The target is 2-hydroxychromene-2-carboxylate isomerase from Pseudomonadota.

Target sequence: MIEFFFDCSSPWTYIAFRNIQPLAAELQETINWKPVLVGGIFNSVNKGIYAAREDMDTPKNRYMLKDLRDNAREAGLKIAFPPRIFPVNSVKAMRGCLWIAQDAAAQPHYLAFIEATFAAYFTREEDISQDEVLAAICRQVGINAEAFLAGIARPDVKEQLKANTDEAIRRGAFGSPTFFVGEDMYFGNDRLALVRSAVLRARAKN

Starting binder sequence: MKIRTYKDYLEDKDELAEEIAKELGVDVEIVRRIFRNLFDNSKDDDDFYAGLEMLAMFVPEDVLEDAMGYNEIRKRR

In silico complex, binder last:
């Protein structure tokens, strides 16, 4: 089993979401999808991202944006970064993932919702914090939008997102995407080859 | 200042934005746009606290502590 801690506000998580699915299918491995609020991978220097945006024309920042663009292309994705709404509050989208996983009628559309949410934010540059945008995504993928909006307001759904986030932090996570194979933690889309190796090692022990 | 709830934020957000912008050396309108993006859809304190988690990914903790007393909010989560 691969545990995947994810936040839809992260462009590297969009790339990893695309890349992990064929990997898990090839391995015949289950993915346990765990929504969290630990967005943004580019925060290696914590002095305001919009101050860094005014000074974003540095060699390091130019390479980071190129690296993102190159990896998006390889995954077959169009990612606008930063999108027009940046940063975004992804809390409703992430609570939505948790509600969908619990609802028998919505559950079959779980992965389609996650993909459509990433595409809405990073490809179409829509504000995924807005109820109307999330409702439109729900209709696109076949989820009852009114049930979704009621579901994300439930105290148990809010508490589950907090619990997942606390679990990730307790286990040593510091961003999205984060993967676990047993107790082995891997951070970032560029570690998926190591996740594959970890799955194979775990099978060899059995 | 001491911000603990969404109501506190709504009362003090302009001063908070000015303090953060000063500490970061950025145009205050950049900080105000971040605040609108992260907080304008908040319906309660839980939504506000989730928005603060996102803000903390972009603003250093020492700046948030100086501007709003962020460490006490973090303990309540």
């Amino acid at each position: 089993m691969i545990e995947f801690f994810f936040d839809c506000s992260s462009p590297w998580t969009y790339i990893a979401f695309r890349n992990i699915q064929p990997l898990a299918a090839e391995l015949q491995e289950t993915i346990n999808w765990k929504p969290v609020l630990v967005g943004g991978i580019f925060n290696s220097v914590n002095k305001g991202i919009y101050a860094a945006r005014e000074d974003m024309d540095t060699p390091k920042n130019r390479y980071m944006l190129k690296d993102l663009r190159d990896n998006a292309r390889e995954a077959g994705l169009k990612i606008a970064f930063p999108p027009r709404i940046f940063p975004v509050n992804s809390v409703k989208a992430m609570r939505g993932c948790l509600w969908i996983a619990q609802d028998a009628a919505a559950q079959p559309h779980y992965l389609a919702f996650i993909e459509a949410t990433f595409a809405a934010y990073f490809t179409r540059e829509e504000d995924i914090s807005q109820d109307e945008v999330l409702a439109a995504i729900c209709r696109q993928v076949g989820i009852n939008a009114e049930a979704f909006l009621a579901g994300i307001a439930r105290p148990d759904v809010k508490e589950q997102l907090k619990a997942n986030t606390d679990e990730a932090i307790r286990r040593g996570a510091f961003g999205s995407p984060t993967f676990f194979v047993g107790e082995d933690m891997y951070f970032g889309n560029d570690r998926l080859a190591l996740v594959r190796s970890a799955v194979l090692r775990a099978r060899a022990k059995n | 200042m001491k911000i603990r709830t969404y109501k506190d934020y709504l009362e003090d957000k302009d001063e908070l934005a000015e303090e953060i912008a000063k500490e970061l050396g950025v145009d205050v309108e950049i900080v105000r746009r971040i605040f609108r993006n992260l907080f304008d859809n908040s319906k309660d304190d839980d939504d506000f606290y989730a928005g603060l988690e996102m803000l903390a990914m972009f603003v250093p903790e020492d700046v948030l502590e100086d501007a709003m007393g962020y460490n006490e909010i973090r303990k309540r989560r």

All structures and effects on binding described here come from a computer model's assessment of the interface, not from measurement.

## Mutant 1: Val59

Changing valine 59 to tryptophan, in a loop of the starting binder, puts the mutant far behind in the prediction. Val59 only grazes target Asn46, and with tryptophan the binder cannot be placed reliably on the target. The bulky ring may not fit, but there are no dependable contacts to confirm this. The starting design remains the current lead.

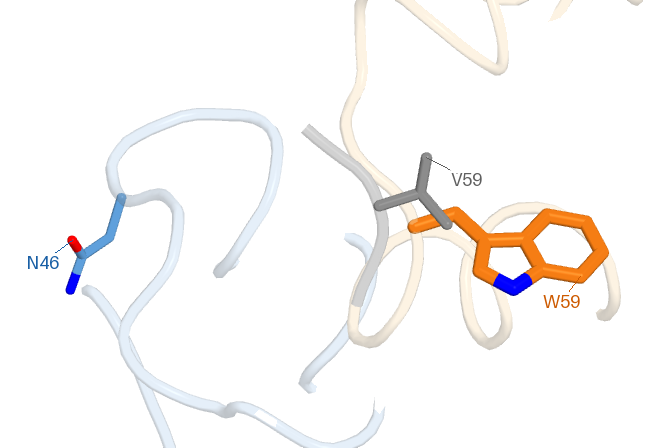
Valine 59 to tryptophan near target Asn46, with the old side chain gray, the new one orange and the target blue. The close-ups each come from a single predicted structure, whose polar contacts are dashed; only those that persist from model to model count as bonds in the text.

## Mutant 2: Leu38 and Pro60

With leucine 38 to isoleucine in the binder's helix 2 and proline 60 to valine in a loop, the modelled interaction gets weaker. Leu38 rests against target Pro87, Val88 and Asn89, its backbone hydrogen-bonding to the last, while binder Pro60 touches target Asn46. The mutant's position on the target is uncertain, and neither mutation can be singled out. Both are dropped.

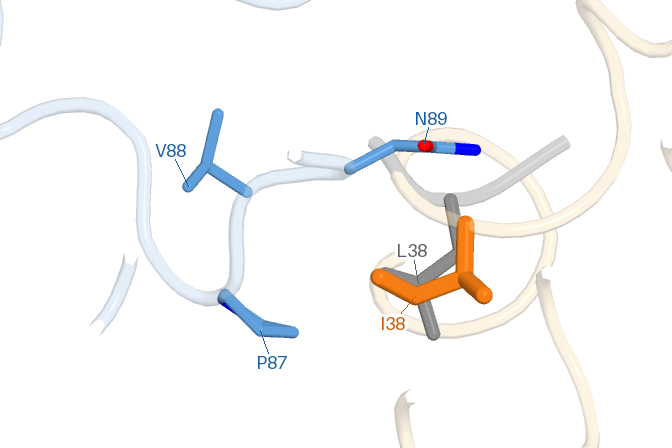
Leucine 38 to isoleucine beside target Pro87, Val88 and Asn89.

## Mutant 3: Asn41

Mutating the binder's loop asparagine 41 to tryptophan leaves predicted binding about the same. Asn41 hydrogen-bonds to the backbone of target Ser129; tryptophan also bonds to that residue and leans on target Gln130. Elsewhere, binder Asp47 gains a salt bridge to target Lys158, while binder Lys43 loses one to target Asp131. Gains and losses may cancel, and asparagine stays.

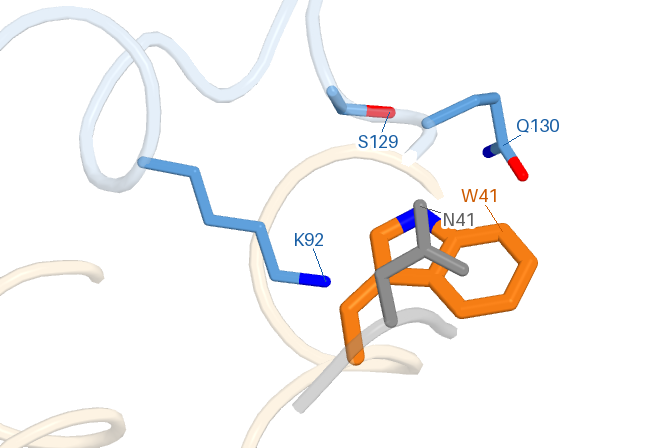
Asparagine 41 to tryptophan with target Lys92, Ser129 and Gln130.

## Mutant 4: Lys43

Lysine 43 to glutamate, in the same loop, comes out ahead in the prediction. Lys43 forms a salt bridge with target Asp131 but also sits near the positive target Lys92. Glutamate makes no consistent contact here, and binder Asn41 loses its bond to target Ser129. Relief of the repulsion between lysines plausibly outweighs these losses. This mutant becomes the current lead.

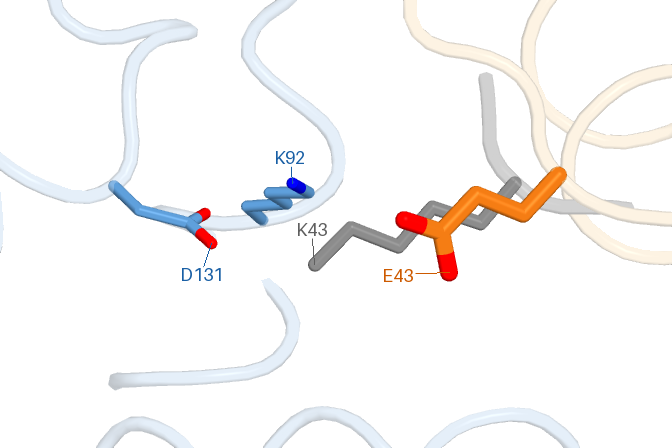
Lysine 43 to glutamate near target Lys92 and Asp131.

## Mutant 5: Glu61

After glutamate 61 to lysine in the binder's helix 4, the modelled interaction is essentially unchanged. Neither side chain engages the target consistently, which may explain why reversing the charge matters so little. A new contact between binder Glu53 and target Leu37 brings no evident benefit, and the mutation is left out.

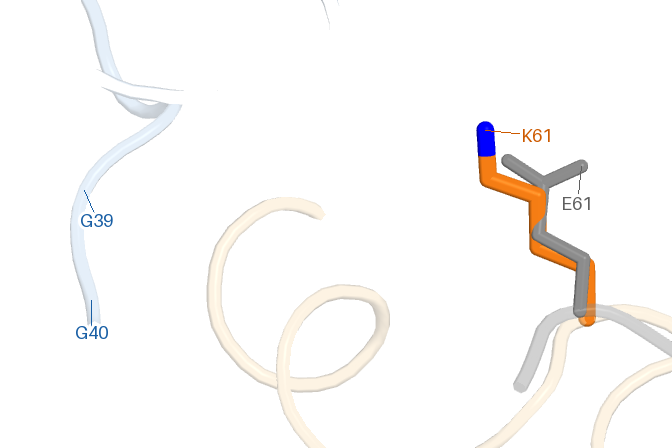
Glutamate 61 to lysine, shown with target Gly39 and Gly40.

## Mutant 6: Leu38

On its own, leucine 38 to isoleucine comes out level with the current lead in the prediction. The backbone hydrogen bond to target Asn89 survives, although packing against target Pro87 and Asn89 is lost. This tolerance casts suspicion on the proline mutation, or the combination, in mutant 2, though the lead has since changed. Leucine is retained.

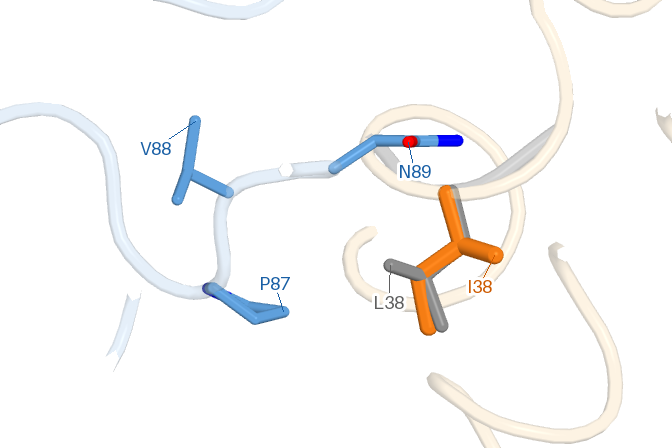
Leucine 38 to isoleucine alone, with target Pro87, Val88 and Asn89.

## Mutant 7: Arg33

The mutant carrying arginine 33 to valine in helix 2 is expected to be a much weaker binder. Arginine's long side chain hydrogen-bonds to the backbone of target Phe86, whereas valine makes no lasting contact. Binder Met57 also loses touch with target Val38. The missing bond and valine's poorer fit to helices may both contribute, and arginine stays.

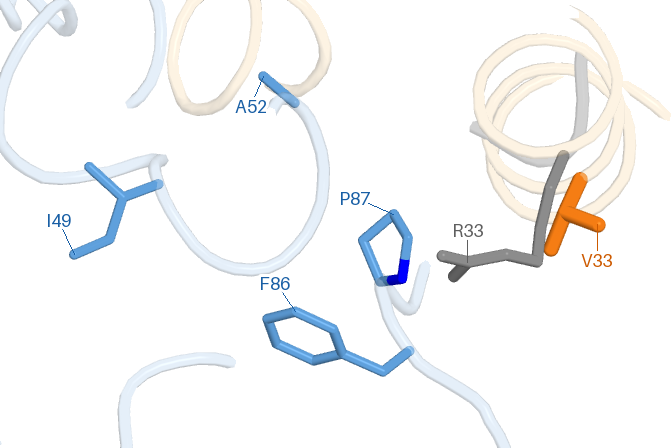
Arginine 33 to valine with target Ile49, Ala52, Phe86 and Pro87.

## Mutant 8: Asp62 and Gly69

Aspartate 62 to glycine in the binder's helix 4, paired with glycine 69 to phenylalanine in a loop, falls behind in the prediction. Neither position holds a target contact before or after, so the contacts offer no explanation. Glycine can loosen a helix, and removing it can strain a loop, so the binder's own fold may suffer. The pair is discarded.

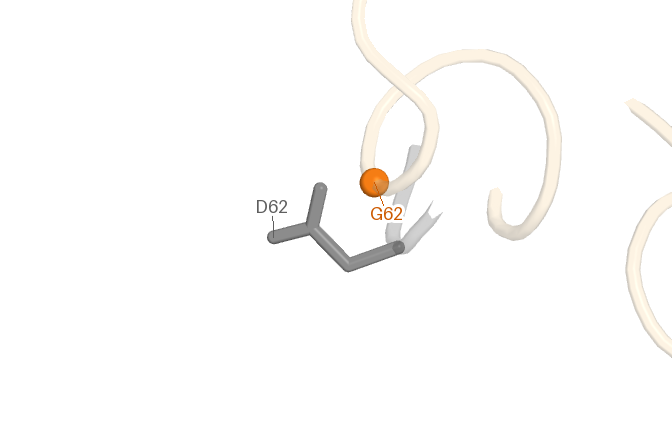
Aspartate 62 to glycine, with no target residue near enough to show.

## Mutant 9: Asp12

With aspartate 12 to asparagine in the binder's helix 1, the modelled interaction gets stronger. Neither residue has a persistent target contact, but the binder settles into a shifted position. Binder Asn37 now packs against target Ile85, binder Asn41 against target Ser129, and binder Asp46 forms a salt bridge with target Lys158. Removing the charge therefore seems to act indirectly. Asn12 joins Glu43 in the current lead.

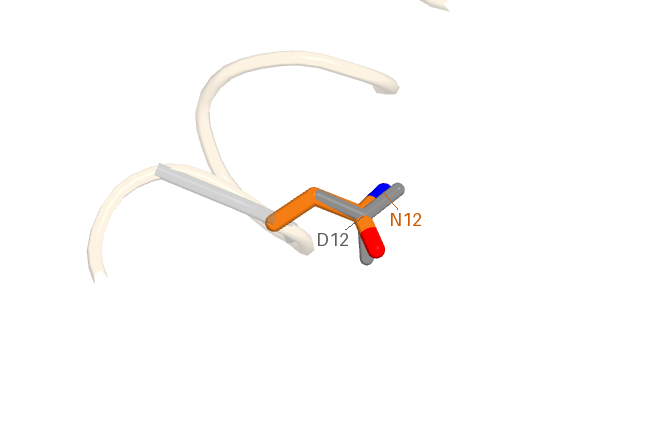
Aspartate 12 to asparagine, with the old binder overlaid on the new pose and no target residue close enough to draw.

## Mutant 10: Glu53 and Glu61

Combining glutamate 53 to aspartate in helix 3 with glutamate 61 to arginine in helix 4 is expected to give a stronger binder. The shorter Asp53 keeps glutamate's packing against target Gly39 and Gly40, and binder Arg61 just brushes target Asn43 and Asn46. A compact residue may suit the glycine surface, and arginine may suit the polar amides, but their contributions cannot be separated. Both are carried forward.

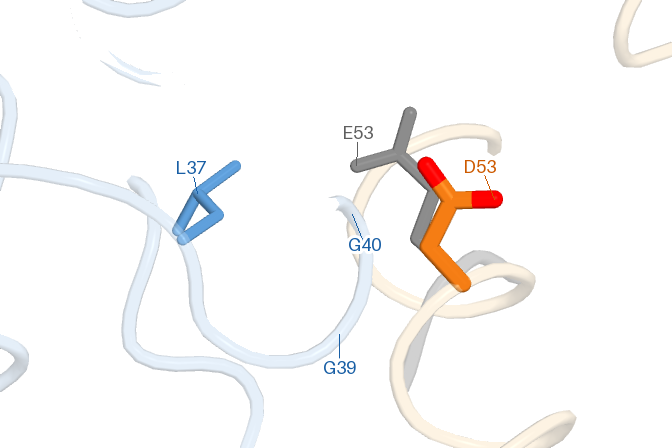
Glutamate 53 to aspartate beside target Leu37, Gly39 and Gly40.

## Mutant 11: Asp47

Changing aspartate 47 to valine in the binder's helix 3 weakens the modelled interaction. Both residues hydrogen-bond through their backbone to target Asn89, but valine trades a salt bridge with target Arg95 for packing against target Val91 and Lys92. Nonpolar contact appears to be a poor substitute for charge pairing on this basic patch. The current lead keeps aspartate.

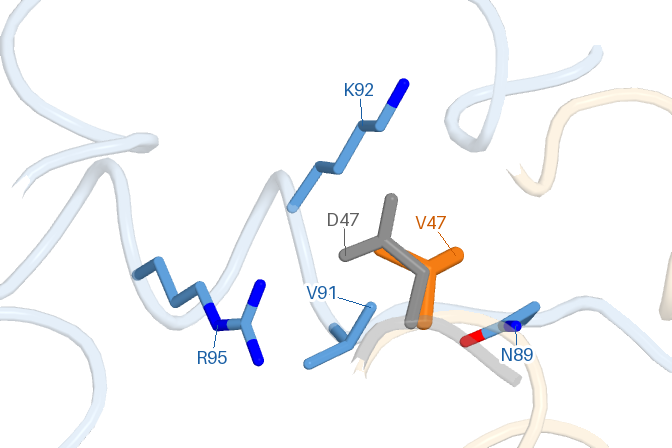
Aspartate 47 to valine among target Asn89, Val91, Lys92 and Arg95.

## Mutant 12: Leu38 and Met57

Leucine 38 to serine, together with methionine 57 to aspartate in the binder's helix 3, comes out far behind in the prediction. Serine keeps the backbone bond to target Asn89 but gives up leucine's packing along that loop. Binder Met57 lies against target Val38, Gly39 and Phe42; aspartate instead hydrogen-bonds to target Gly39 and Asn46 and approaches the like-charged target Asp7.

The binder also shifts, separating its Ile34 from target Pro87 and its Asn37 from target Ile85 and Phe86. Lost hydrophobic packing and charge repulsion are both plausible causes. Neither mutation is kept.

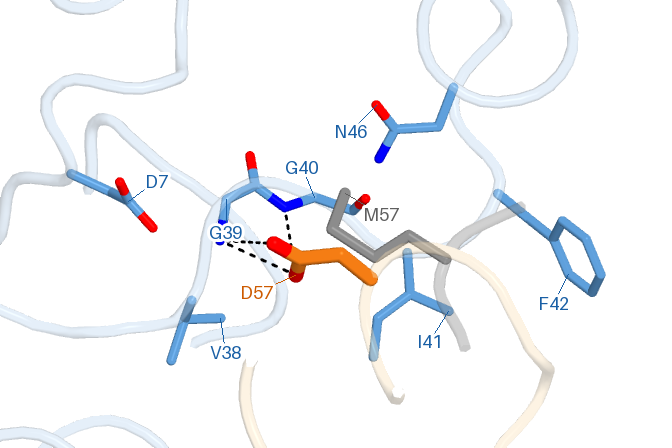
Methionine 57 to aspartate with target residues including Asp7, Val38, Gly39, Phe42 and Asn46.

## Mutant 13: Val26 and Met57

Valine 26 to isoleucine in a binder loop, plus methionine 57 to alanine, makes little difference to predicted binding. Ile26 reaches target Ala52 and Arg53, where valine had no regular contact. Of methionine's partners, alanine retains only target Phe42, while binder Arg61 gains a hydrogen bond to target Asn43. Either the additions compensate or methionine's full length is dispensable. The current lead is unchanged.

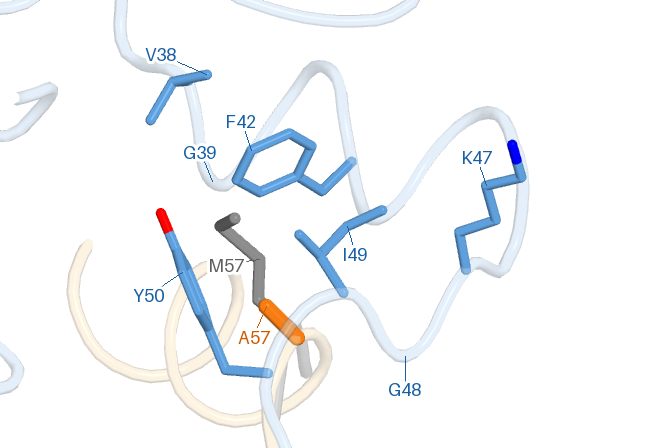
Methionine 57 to alanine with target residues including Val38, Gly39 and Phe42.

## Mutant 14: Phe58

Phenylalanine 58 to glutamine in helix 3 is expected to make a weaker binder. Phe58 nestles against target Phe86 and Pro87 and shares a backbone hydrogen bond with target Ile49; glutamine keeps only the proline contact. Binder Asp46 also loses its hold on target Lys158, though binder Arg61 gains a bond to target Asn46. The nonpolar patch seems to prefer an aromatic ring to an amide, and phenylalanine stays.

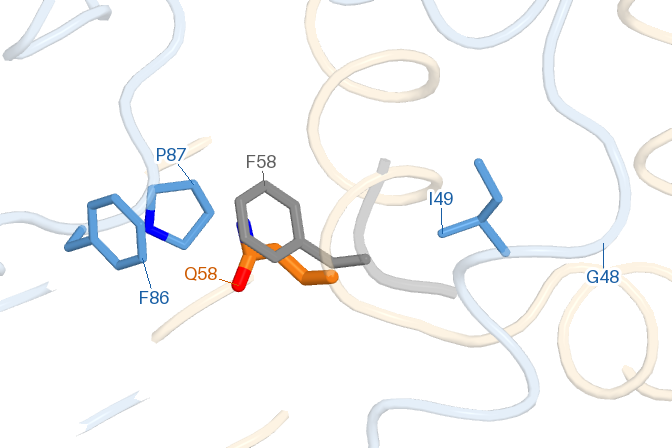
Phenylalanine 58 to glutamine with target Gly48, Ile49, Phe86 and Pro87.

## Mutant 15: Asp44 and Phe58

With aspartate 44 to arginine in a binder loop and phenylalanine 58 to methionine, the modelled interaction gets much weaker. Arginine replaces a salt bridge to target Lys158 with two neighbouring positive charges. Methionine touches target Tyr50 and Pro87 but loses target Phe86 and the backbone bond to target Ile49. Either mutation could be costly, and both are set aside.

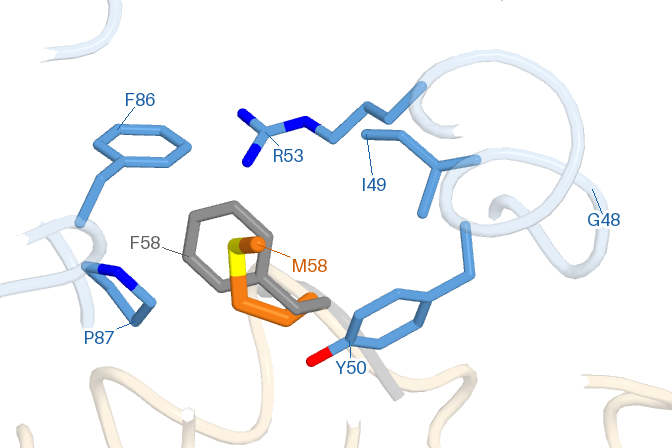
Phenylalanine 58 to methionine with target residues including Ile49, Tyr50, Phe86 and Pro87.

## Mutant 16: Asn41 and Asp53

The binder with asparagine 41 to histidine and aspartate 53 to tyrosine lands far behind in the prediction. Histidine preserves most of asparagine's contacts, exchanging a hydrogen bond to target Ser129 for one to target Gln130. Tyrosine still covers target Gly39 and Gly40 and adds target Asn43, while binder Met57 loses target Val38.

These modest differences do not explain so large a drop. Position 41 accepted tryptophan in the starting design, so crowding by tyrosine is a tentative suspect. Neither mutation is adopted.

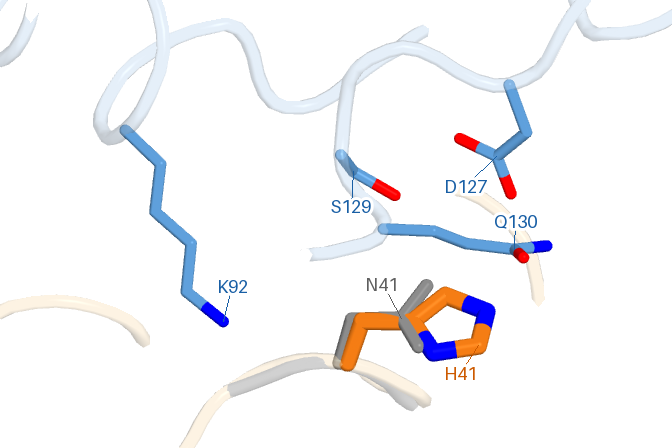
Asparagine 41 to histidine with target Lys92, Asp127, Ser129 and Gln130.

## The final design and what the target favors

The best design is mutant 10, which comes out far ahead of the start in the prediction and has a confidently modelled interface. It carries aspartate 12 to asparagine, lysine 43 to glutamate, glutamate 53 to aspartate and glutamate 61 to arginine.

Final binder sequence: MKIRTYKDYLENKDELAEEIAKELGVDVEIVRRIFRNLFDNSEDDDDFYAGLDMLAMFVPRDVLEDAMGYNEIRKRR

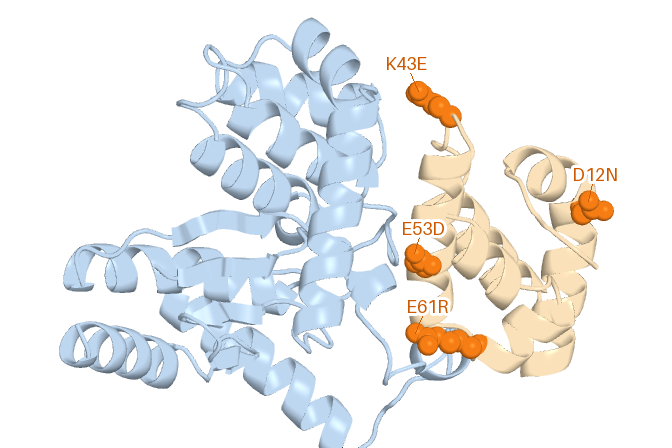
The final complex, with the target pale blue, the binder pale orange and side chains that differ from the start as orange spheres.

The predictions favor a nonpolar core around target Pro87, supplied by binder Ile34, Leu38 and an aromatic Phe58. Binder Ala50 meets target Val91, and binder Met57 meets target Val38, Gly39 and Phe42. Isoleucine is tolerated at binder position 38, as is alanine at 57 when accompanied by Ile26.

Beside this core, they favor acidic binder residues facing basic target residues: Asp47 with target Arg95, and Asp44 and Asp46 with target Lys158. In the final model, binder Glu43 also pairs with target Lys92, despite the nearby target Asp131. Binder Asn37 and Asn41 add hydrogen bonds to target Phe86 and Ser129, respectively. The binder's Asp53 and Arg61 are favored as a pair, and its Asn12 apparently helps from outside the interface.

The predictions argue against valine at binder position 47, glutamine at 58 and tryptophan at 59. They also disfavor valine at 33, although Arg33 is not among the final model's steady contacts. Double mutants give less certain warnings against polar residues at binder positions 38 and 57, a positive charge at 44, a bulky ring at 53 and mutations that may disturb the binder's own helices and loops.